Substitutions in a minibinder for Ixodes putative mitochondrial ribosomal protein S34

Target sequence: MPRIKYIGYPSPHLGKHLLWILSNLKDFGVGRVVTRSMFERYPEPSYYVIKKVVPYMDDANKYGMVYADCIFRGRRLRGDGHIPSTYLPDYRLVPKSEEHRYLDHPIDESKPMVLPRYRPFAPLLRKMVIRDMKAKGLDTSAEPMLPAVYANPTSESYRIAEEGEEPDASFTEEKGFIVEKFRAGVQDI

Starting binder sequence: SEFDELMDLADRLAYIYFKDDFEDYNYAQSSFKYIKENYKNESIDLIILVIQDIFKYLGVDVNIKRN

The two are predicted to dock like this:
């Protein structure tokens, strides 16, 4: 029995389980466009075009493997297209009459997204880092920064900022509650 | 170890929520790597709070408990 477990889901999921949506569609929704409420915080479209569905045939139709063309903020993501968590209640079917709003949006692959070399620490981790710097007698007048790690960059979609280069502005904002206005998908953002 | 189980859970949660959001996924991965490298011997209860704070910073409330 694991000693650590996850016992809750975030409240900002304002959709349905993916297999619930797809199991009610012809051919399990292959060819249809699906998005997530979490993606609505960005101005660029993020969505999936369903390619393959392997249901687990559970009683509630909540589980299964789904593969899709994955578009994030107007850019195609590389990989096998496996959607990792079909059971989250975060998915929304795009009506056929509205699919053009997603599919007609050009996929921008001509200019890589410029990623930061450093990110701010989350508040509690920041405090721990400063505590440790003080314990070592290090200068804490400069803000400590988290070194960014990019495990498998999609080389055509993004690159790491060169020394002295500003990353794209969307990466420089602190997350947390300031970002919540943006994440709520408020149309006046 | 309990630390290893916790960090495995954190990695799985980040993958579930943010795999298709590479900004937040990268941030979570970077933060967890830093924790693994620097805080392996820290209190498990404190690391749980740190992980929850990282997810909250990314706009996701998670609840992690010890058995």
């Amino acid at each position: 029995m694991p000693r650590i477990k996850y016992i809750g889901y975030p409240s900002p999921h304002l959709g349905k389980h993916l297999l619930w949506i797809l199991s009610n569609l012809k051919d399990f929704g292959v060819g249809r466009v699906v998005t997530r409420s979490m993606f609505e915080r960005y101005p660029e479209p993020s969505y999936y075009v369903i390619k393959k569905v392997v249901p687990y045939m559970d009683d509630a139709n909540k589980y299964g493997m789904v593969y899709a063309d994955c578009i994030f903020r107007g850019r195609r993501l590389r990989g096998d297209g496996h959607i990792p968590s079909t059971y989250l209640p975060d998915y929304r079917l795009v009506p056929k009459s509205e699919e053009h709003r997603y599919l007609d949006h050009p996929i921008d692959e001509s200019k890589p997204m410029v990623l930061p070399r450093y990110r701010p620490f989350a508040p509690l981790l920041r405090k721990m880092v400063i505590r440790d710097m003080k314990a070592k007698g290090l200068d804490t007048s400069a803000e400590p920064m988290l070194p960014a790690v990019y495990a498998n960059p999609t080389s055509e979609s993004y690159r790491i900022a060169e020394e002295g280069e500003e990353p794209d502005a969307s990466f420089t904002e602190e997350k947390g509650f300031i970002v919540e206005k943006f994440r709520a998908g408020v149309q006046d953002i | 170890s309990e630390f290893d189980e916790l960090m495995d859970l954190a990695d799985r949660l980040a993958y579930i929520y943010f795999k298709d959001d590479f900004e937040d996924y990268n941030y979570a991965q970077s933060s967890f790597k830093y924790i693994k490298e620097n805080y392996k011997n820290e209190s498990i209860d404190l690391i749980i709070l740190v992980i929850q704070d990282i997810f909250k910073y990314l706009g996701v409330d998670v609840n992690i408990k010890r058995n």

All structures here are models, so every effect on binding is a prediction rather than a measurement.

1. Changing the binder's S to A at position 1, Y to N at 27 and V to E at 62 leaves predicted affinity about level. In helix 2, Y27 lies against target R119 and L146 and hydrogen-bonds to the backbone of P120 and A122; the smaller N27 keeps only R119. Binder residue 62 leaves target Y6, while residue 1 has little contact either way. These losses seem tolerable, and the starting design remains the baseline.

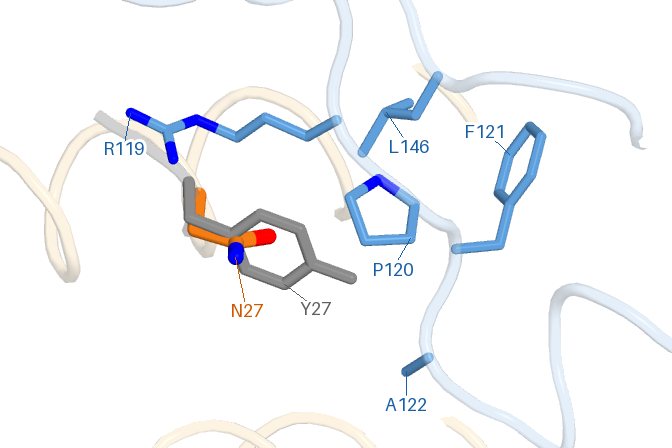
Y to N at position 27 near target R119, P120, A122 and L146, with the old side chain gray, the new one orange and the target blue. Each close-up shows one of several predicted models, with close polar atoms joined by dashes; the text counts only contacts that most of the models share.

2. E to D at position 23, D to A at 24 and N to E at 63 are together predicted to improve binding. In helix 2, the shorter D23 keeps the salt bridge to target R73 and adds one to R119. A24 gives up bridges to target R41 and K175, and the backbone pairing of strand residue 63 moves from target I7 to G8. Placement of acidic groups may matter more than their number. All three substitutions enter the baseline.

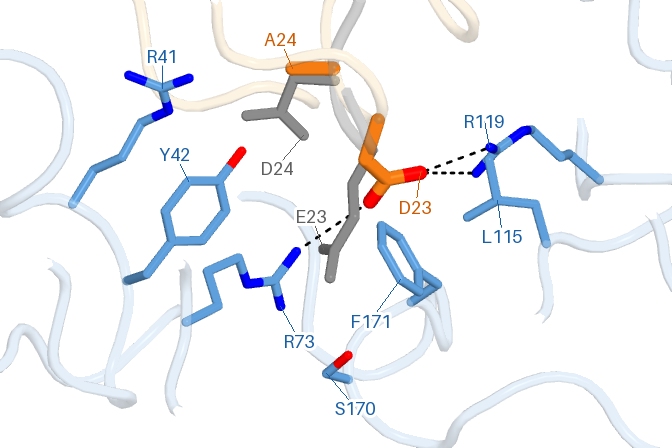
E to D at position 23 and D to A at 24, with target R41, R73 and R119.

3. With L to V at position 9, I to Q at 44 and N to L at 67, predicted binding hardly moves. Binder positions 9 and 44 make little or no contact with either side chain. Terminal L67 gains a backbone hydrogen bond to target R3 and touches K5, without evident benefit. The baseline stands.

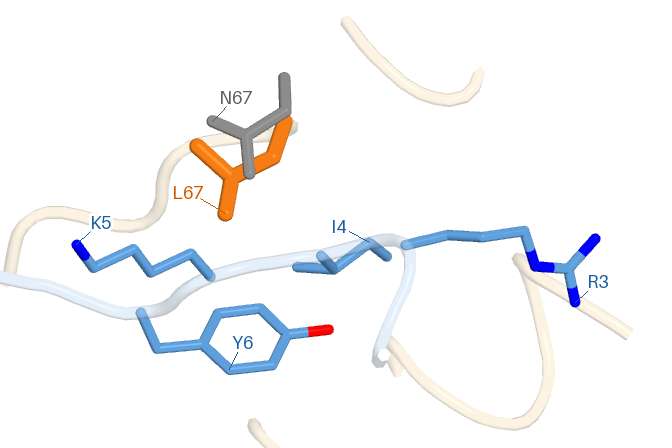
N to L at position 67, beside target R3 and K5.

4. The modelled interaction gets stronger with D to G at position 20 and F to K at 22. Loop residue 20 surrenders a salt bridge to target R36 and a hydrogen bond to S85. At the start of helix 2, K22 retains target F72 and Y158 but loses M113, L115 and S157. Nearby, binder F18, K19 and D23 gain contact with target M38, P84 and Y42, respectively. Glycine's flexibility may let this segment settle better, though its effect is not isolated. Both substitutions are carried forward.

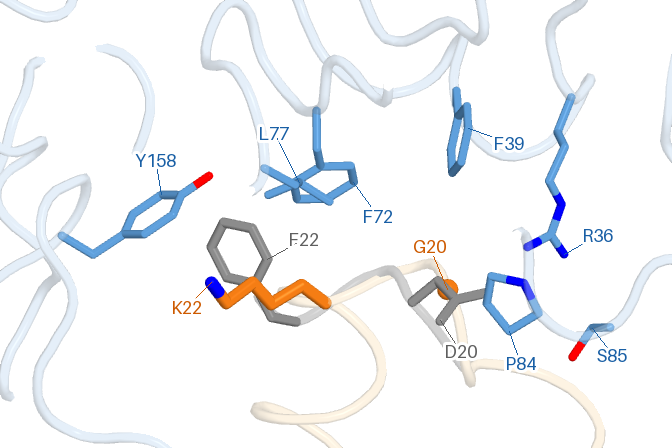
D to G at position 20 and F to K at 22, among target R36, F72, S85 and Y158.

5. S to L at position 30, L to K at 46 and Y to L at 57 are expected to hurt binding. L30 cannot make serine's hydrogen bond to the backbone of target V149. In helix 3, K46 brings positive charge near target R131, while L57 loses target P123 and a hydrogen bond to the K175 backbone. Any of these could contribute, and none is kept.

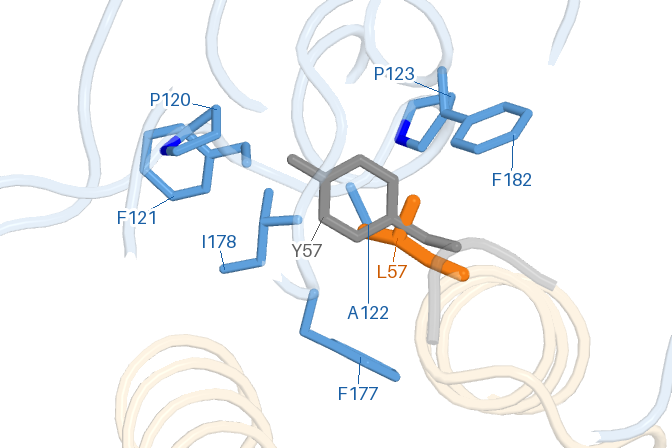
Y to L at position 57, near target A122 and P123.

6. L to Y at position 9, L to E at 13 and N to D at 67 have little net effect on predicted affinity. Both helix 1 positions lose touch with target Y6, while D67 trades a backbone hydrogen bond with target R3 for a salt bridge. Either the changes offset each other or these contacts count for little. The baseline is unchanged.

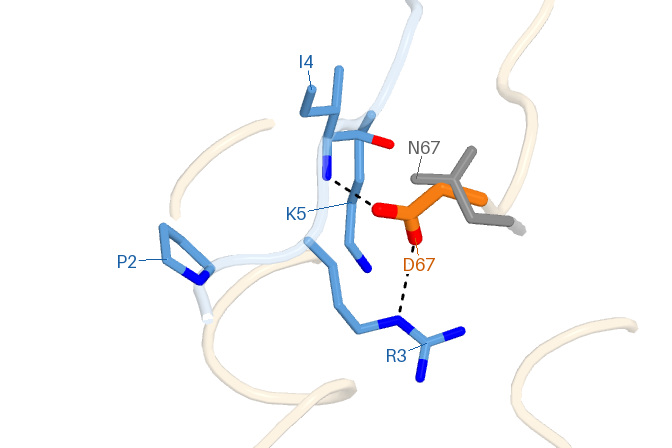
N to D at position 67, beside target R3.

7. The modelled interaction is about as strong after L to M at position 6, L to F at 13 and L to K at 49. In helix 1, M6 and F13 meet target I4 and Y6 just as the leucines do, consistent with one hydrophobic group replacing another. Binder residue 49 only grazes target L124 either way. The variant is set aside.

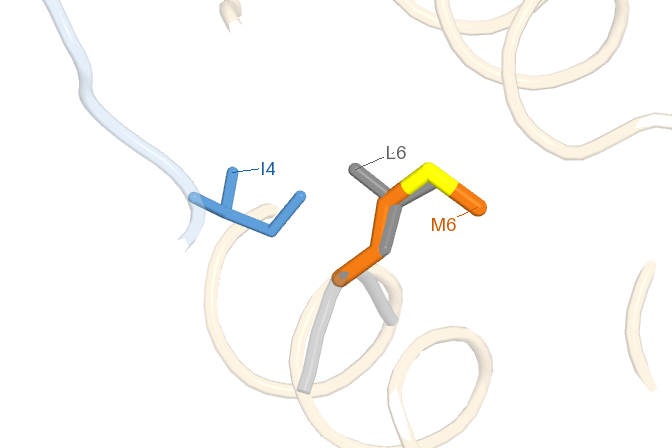
L to M at position 6, with target I4.

8. A to G at position 24 and Y to R at 57 are predicted to impair binding. G24 gains a backbone hydrogen bond to target Y42, but glycine tends to destabilize helices. R57, like L57 earlier, keeps target A122 and loses P123 and K175. That repeated pattern suggests the tyrosine ring suits this proline-containing surface, although neither variant changes it alone. The baseline holds.

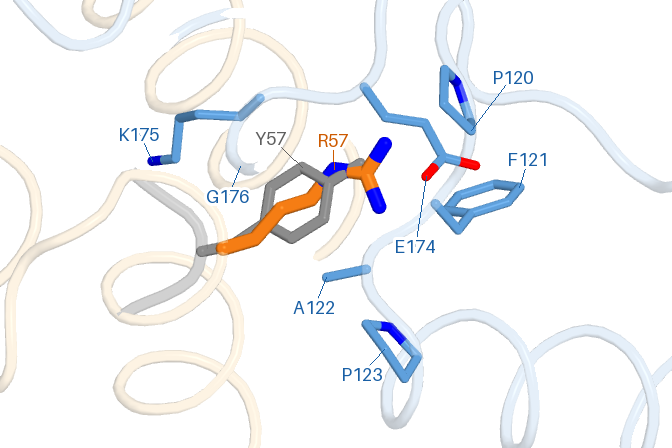
Y to R at position 57, near target A122, P123 and K175.

9. Predicted affinity stays much the same with V to Y at position 50 and L to A at 58, both in helix 3. Y50 covers the same target patch as valine: L124, L125 and M128. Binder I35, Y39 and E42 lose some contact there, perhaps displaced by the ring. A58 loses target F177 but preserves the backbone hydrogen bond to R41. Neither is adopted.

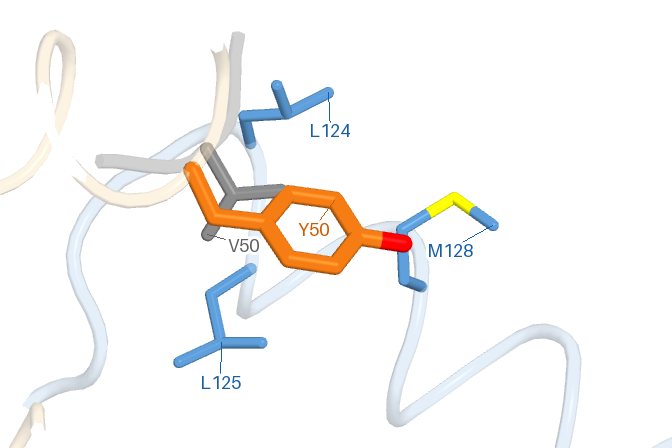
V to Y at position 50, against target L124, L125 and M128.

10. Predicted affinity rises with E to K at position 5 and F to L at 18, both in helix 1. K5 abandons the salt bridge to target R3 and the contact with I4, and L18 only brushes target M38, which phenylalanine rests against. Binder K22 gains a hydrogen bond to target Y158, but these mostly lost contacts do not readily explain the improvement. This variant becomes the baseline.

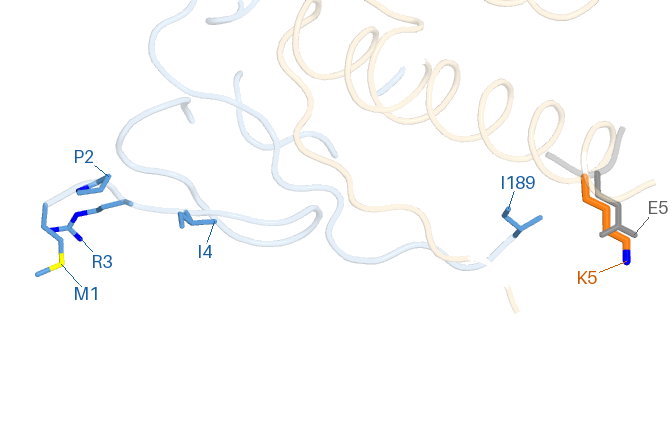
E to K at position 5, near target R3 and I4.

11. L to Y at position 9 and Y to I at 17 are predicted to weaken binding. In helix 1, Y9 picks up target I4, but I17 exchanges tyrosine's contacts with target I7 and L88 for Y6. Neighboring binder I16 loses its backbone hydrogen bond to target Y87. Since tyrosine at 9 was tolerated in variant 6, on an earlier baseline, position 17 is the likelier cause. Both are dropped.

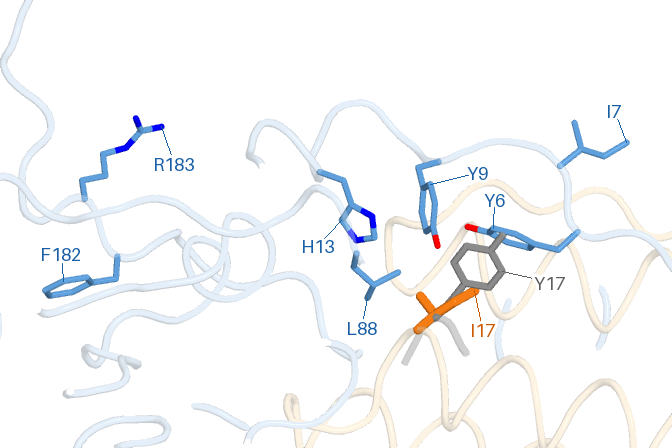
Y to I at position 17, with target Y6, I7 and L88.

12. The modelled interaction gets weaker with D to E at position 23, A to M at 24 and V to I at 62. E23 still bridges to target R73 and reaches F177, but loses Y42. M24 leans on target R41, and I62 reaches target I4. Variant 2 moved the other way at 23 and 24 and did better, so short side chains may fit this part of helix 2 best. The baseline stays.

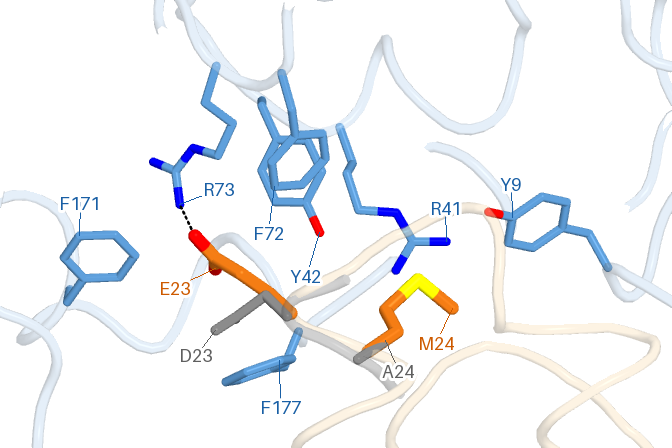
D to E at position 23 and A to M at 24, among target R41, Y42, R73 and F177.

13. Predicted affinity falls with K to R at position 33 and L to E at 46. In helix 2, R33 touches target V149 as lysine does. E46 forms a salt bridge with target R131, but both it and binder V50 lose target M128. Either charge at 46 has now accompanied a decline, hinting that nonpolar cover for the methionine matters more than pairing with the arginine. Neither substitution is retained.

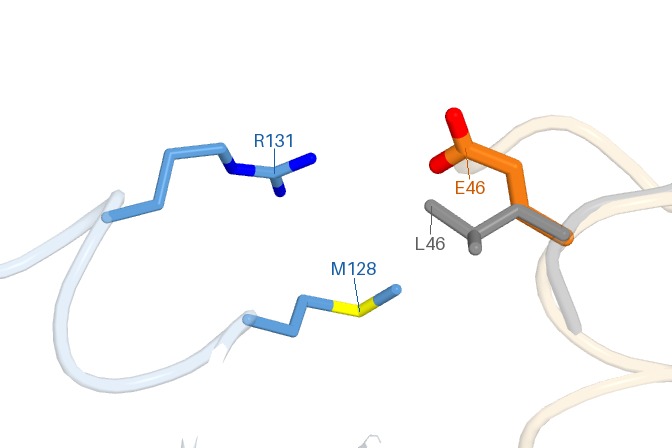
L to E at position 46, with target M128 and R131.

14. S to V at position 30 and L to P at 58 are predicted to impair binding severely. V30 keeps target L146 and A148 but, like L30, loses the hydrogen bond to V149. P58 retains the backbone bond to target R41, yet the binder shifts, and its K22 and D23 lose target Y158 and F72, respectively. Alanine was tolerated at 58, so proline may be distorting helix 3, compounding the missing hydroxyl at 30. The baseline is kept.

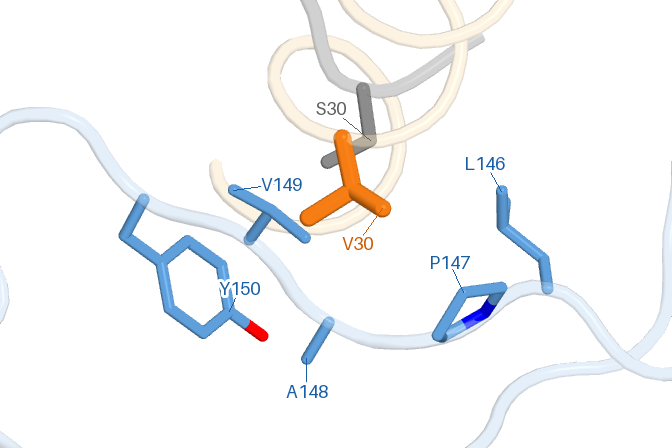
S to V at position 30, beside target L146, A148 and V149.

15. Predicted affinity falls sharply with Y to R at position 27 and Y to D at 39. The variant cannot be placed reliably, so its contacts are unknown. In the baseline, loop residue Y39 lies over target L125 and M128 and hydrogen-bonds to D132; aspartate would remove that cover and might repel D132. R27 could likewise repel target R119. Because asparagine was tolerated at 27, losing that ring alone seems an insufficient explanation. The variant is discarded.

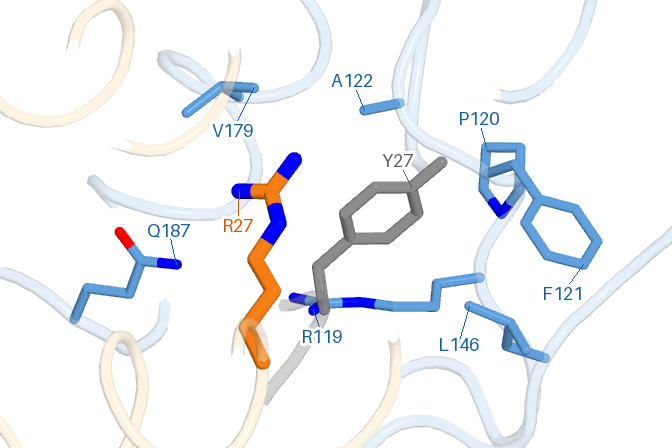
Y to R at position 27, with target R119, P120, A122 and L146.

16. K to P at position 22 and N to D at 26 make no appreciable difference to predicted binding. P22 keeps target F72 and exchanges Y158 for L77; proline is often accommodated at the start of a helix. D26 stays against target Y150 and adds a hydrogen bond to the A151 backbone. The baseline does not change.

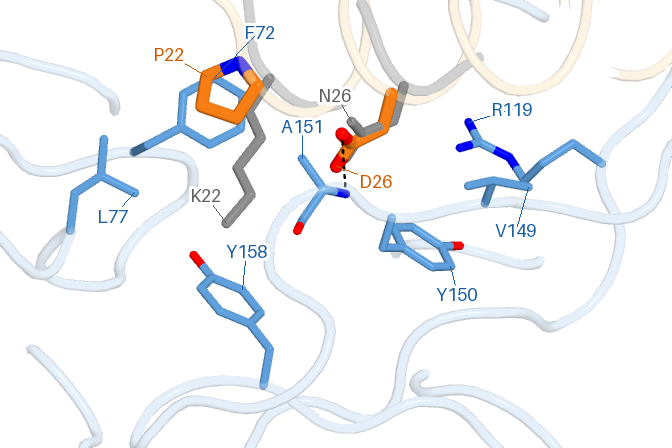
K to P at position 22 and N to D at 26, among target F72, L77, Y150, A151 and Y158.

17. I to S at position 44 and L to Y at 46 are expected neither to help nor to hurt. Residue 44 of helix 3 stays clear of the target. Y46 maintains contact with target M128, although binder V50 loses M128 and L124. This fits a preference for a bulky, uncharged residue at 46. Neither is carried forward.

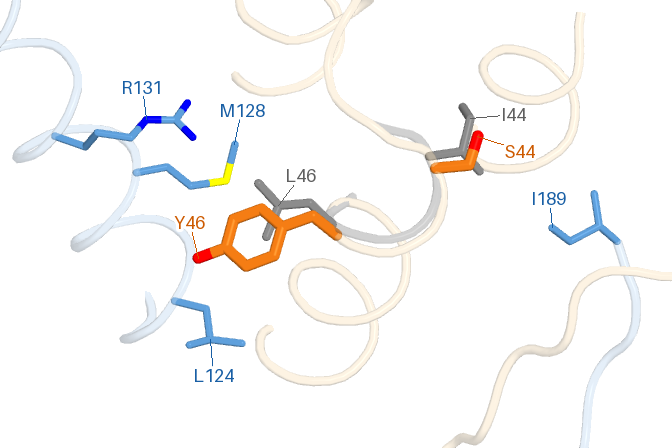
L to Y at position 46 and I to S at 44, with target L124, M128 and R131.

18. Predicted affinity is essentially unchanged by K to T at position 22 and D to N at 23. T22 loses target Y158 and barely reaches F72. N23 gives up the salt bridge to target R73 but hydrogen-bonds to Y42 and R119 while staying against F72 and F171. Size and hydrogen bonding may matter more than charge at 23. The baseline remains.

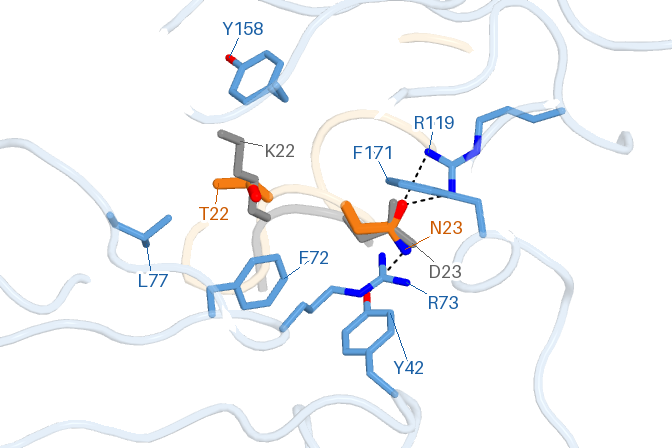
K to T at position 22 and D to N at 23, among target Y42, F72, R73, R119, Y158 and F171.

The best design is variant 10, with much stronger predicted binding than the start and a confidently modelled interface. It carries K5, L18, G20, K22, D23, A24 and E63.

Final binder sequence: SEFDKLMDLADRLAYIYLKGDKDAYNYAQSSFKYIKENYKNESIDLIILVIQDIFKYLGVDVEIKRN

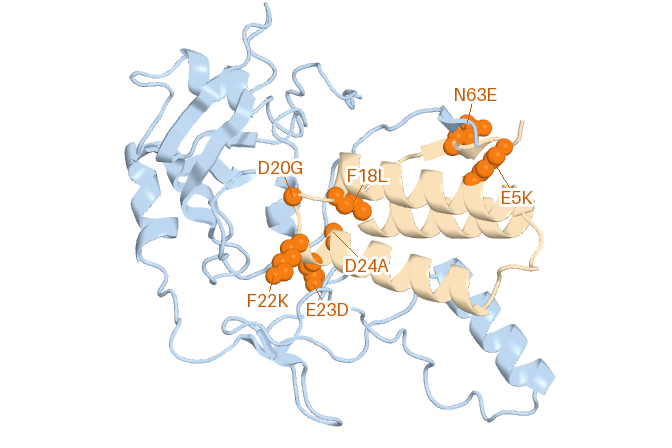
The final complex, with the target pale blue, the binder pale orange and side chains that differ from the start as orange spheres.

The predictions favor a binder that covers the target's hydrophobic surface around P123, L124, L125 and M128 with tyrosines at 39 and 57 and uncharged residues at 46 and 50, supported by Y34 and I35. They also favor a small hydroxyl at 30 for the backbone of target V149, and tyrosine at 17 against target I7 and L88. Near target R41, Y42 and R73, the preferred arrangement is glycine at 20, the untested D21, a short polar residue at 23 and alanine at 24. Positions 9, 13, 22 and 44 appear permissive.

The models argue against charge at 46, aspartate at 39 combined with arginine at 27, hydrophobic replacements at 30 and proline at 58. Every variant combines substitutions, so these individual preferences remain inferences, and an added salt bridge is no guarantee of stronger predicted binding.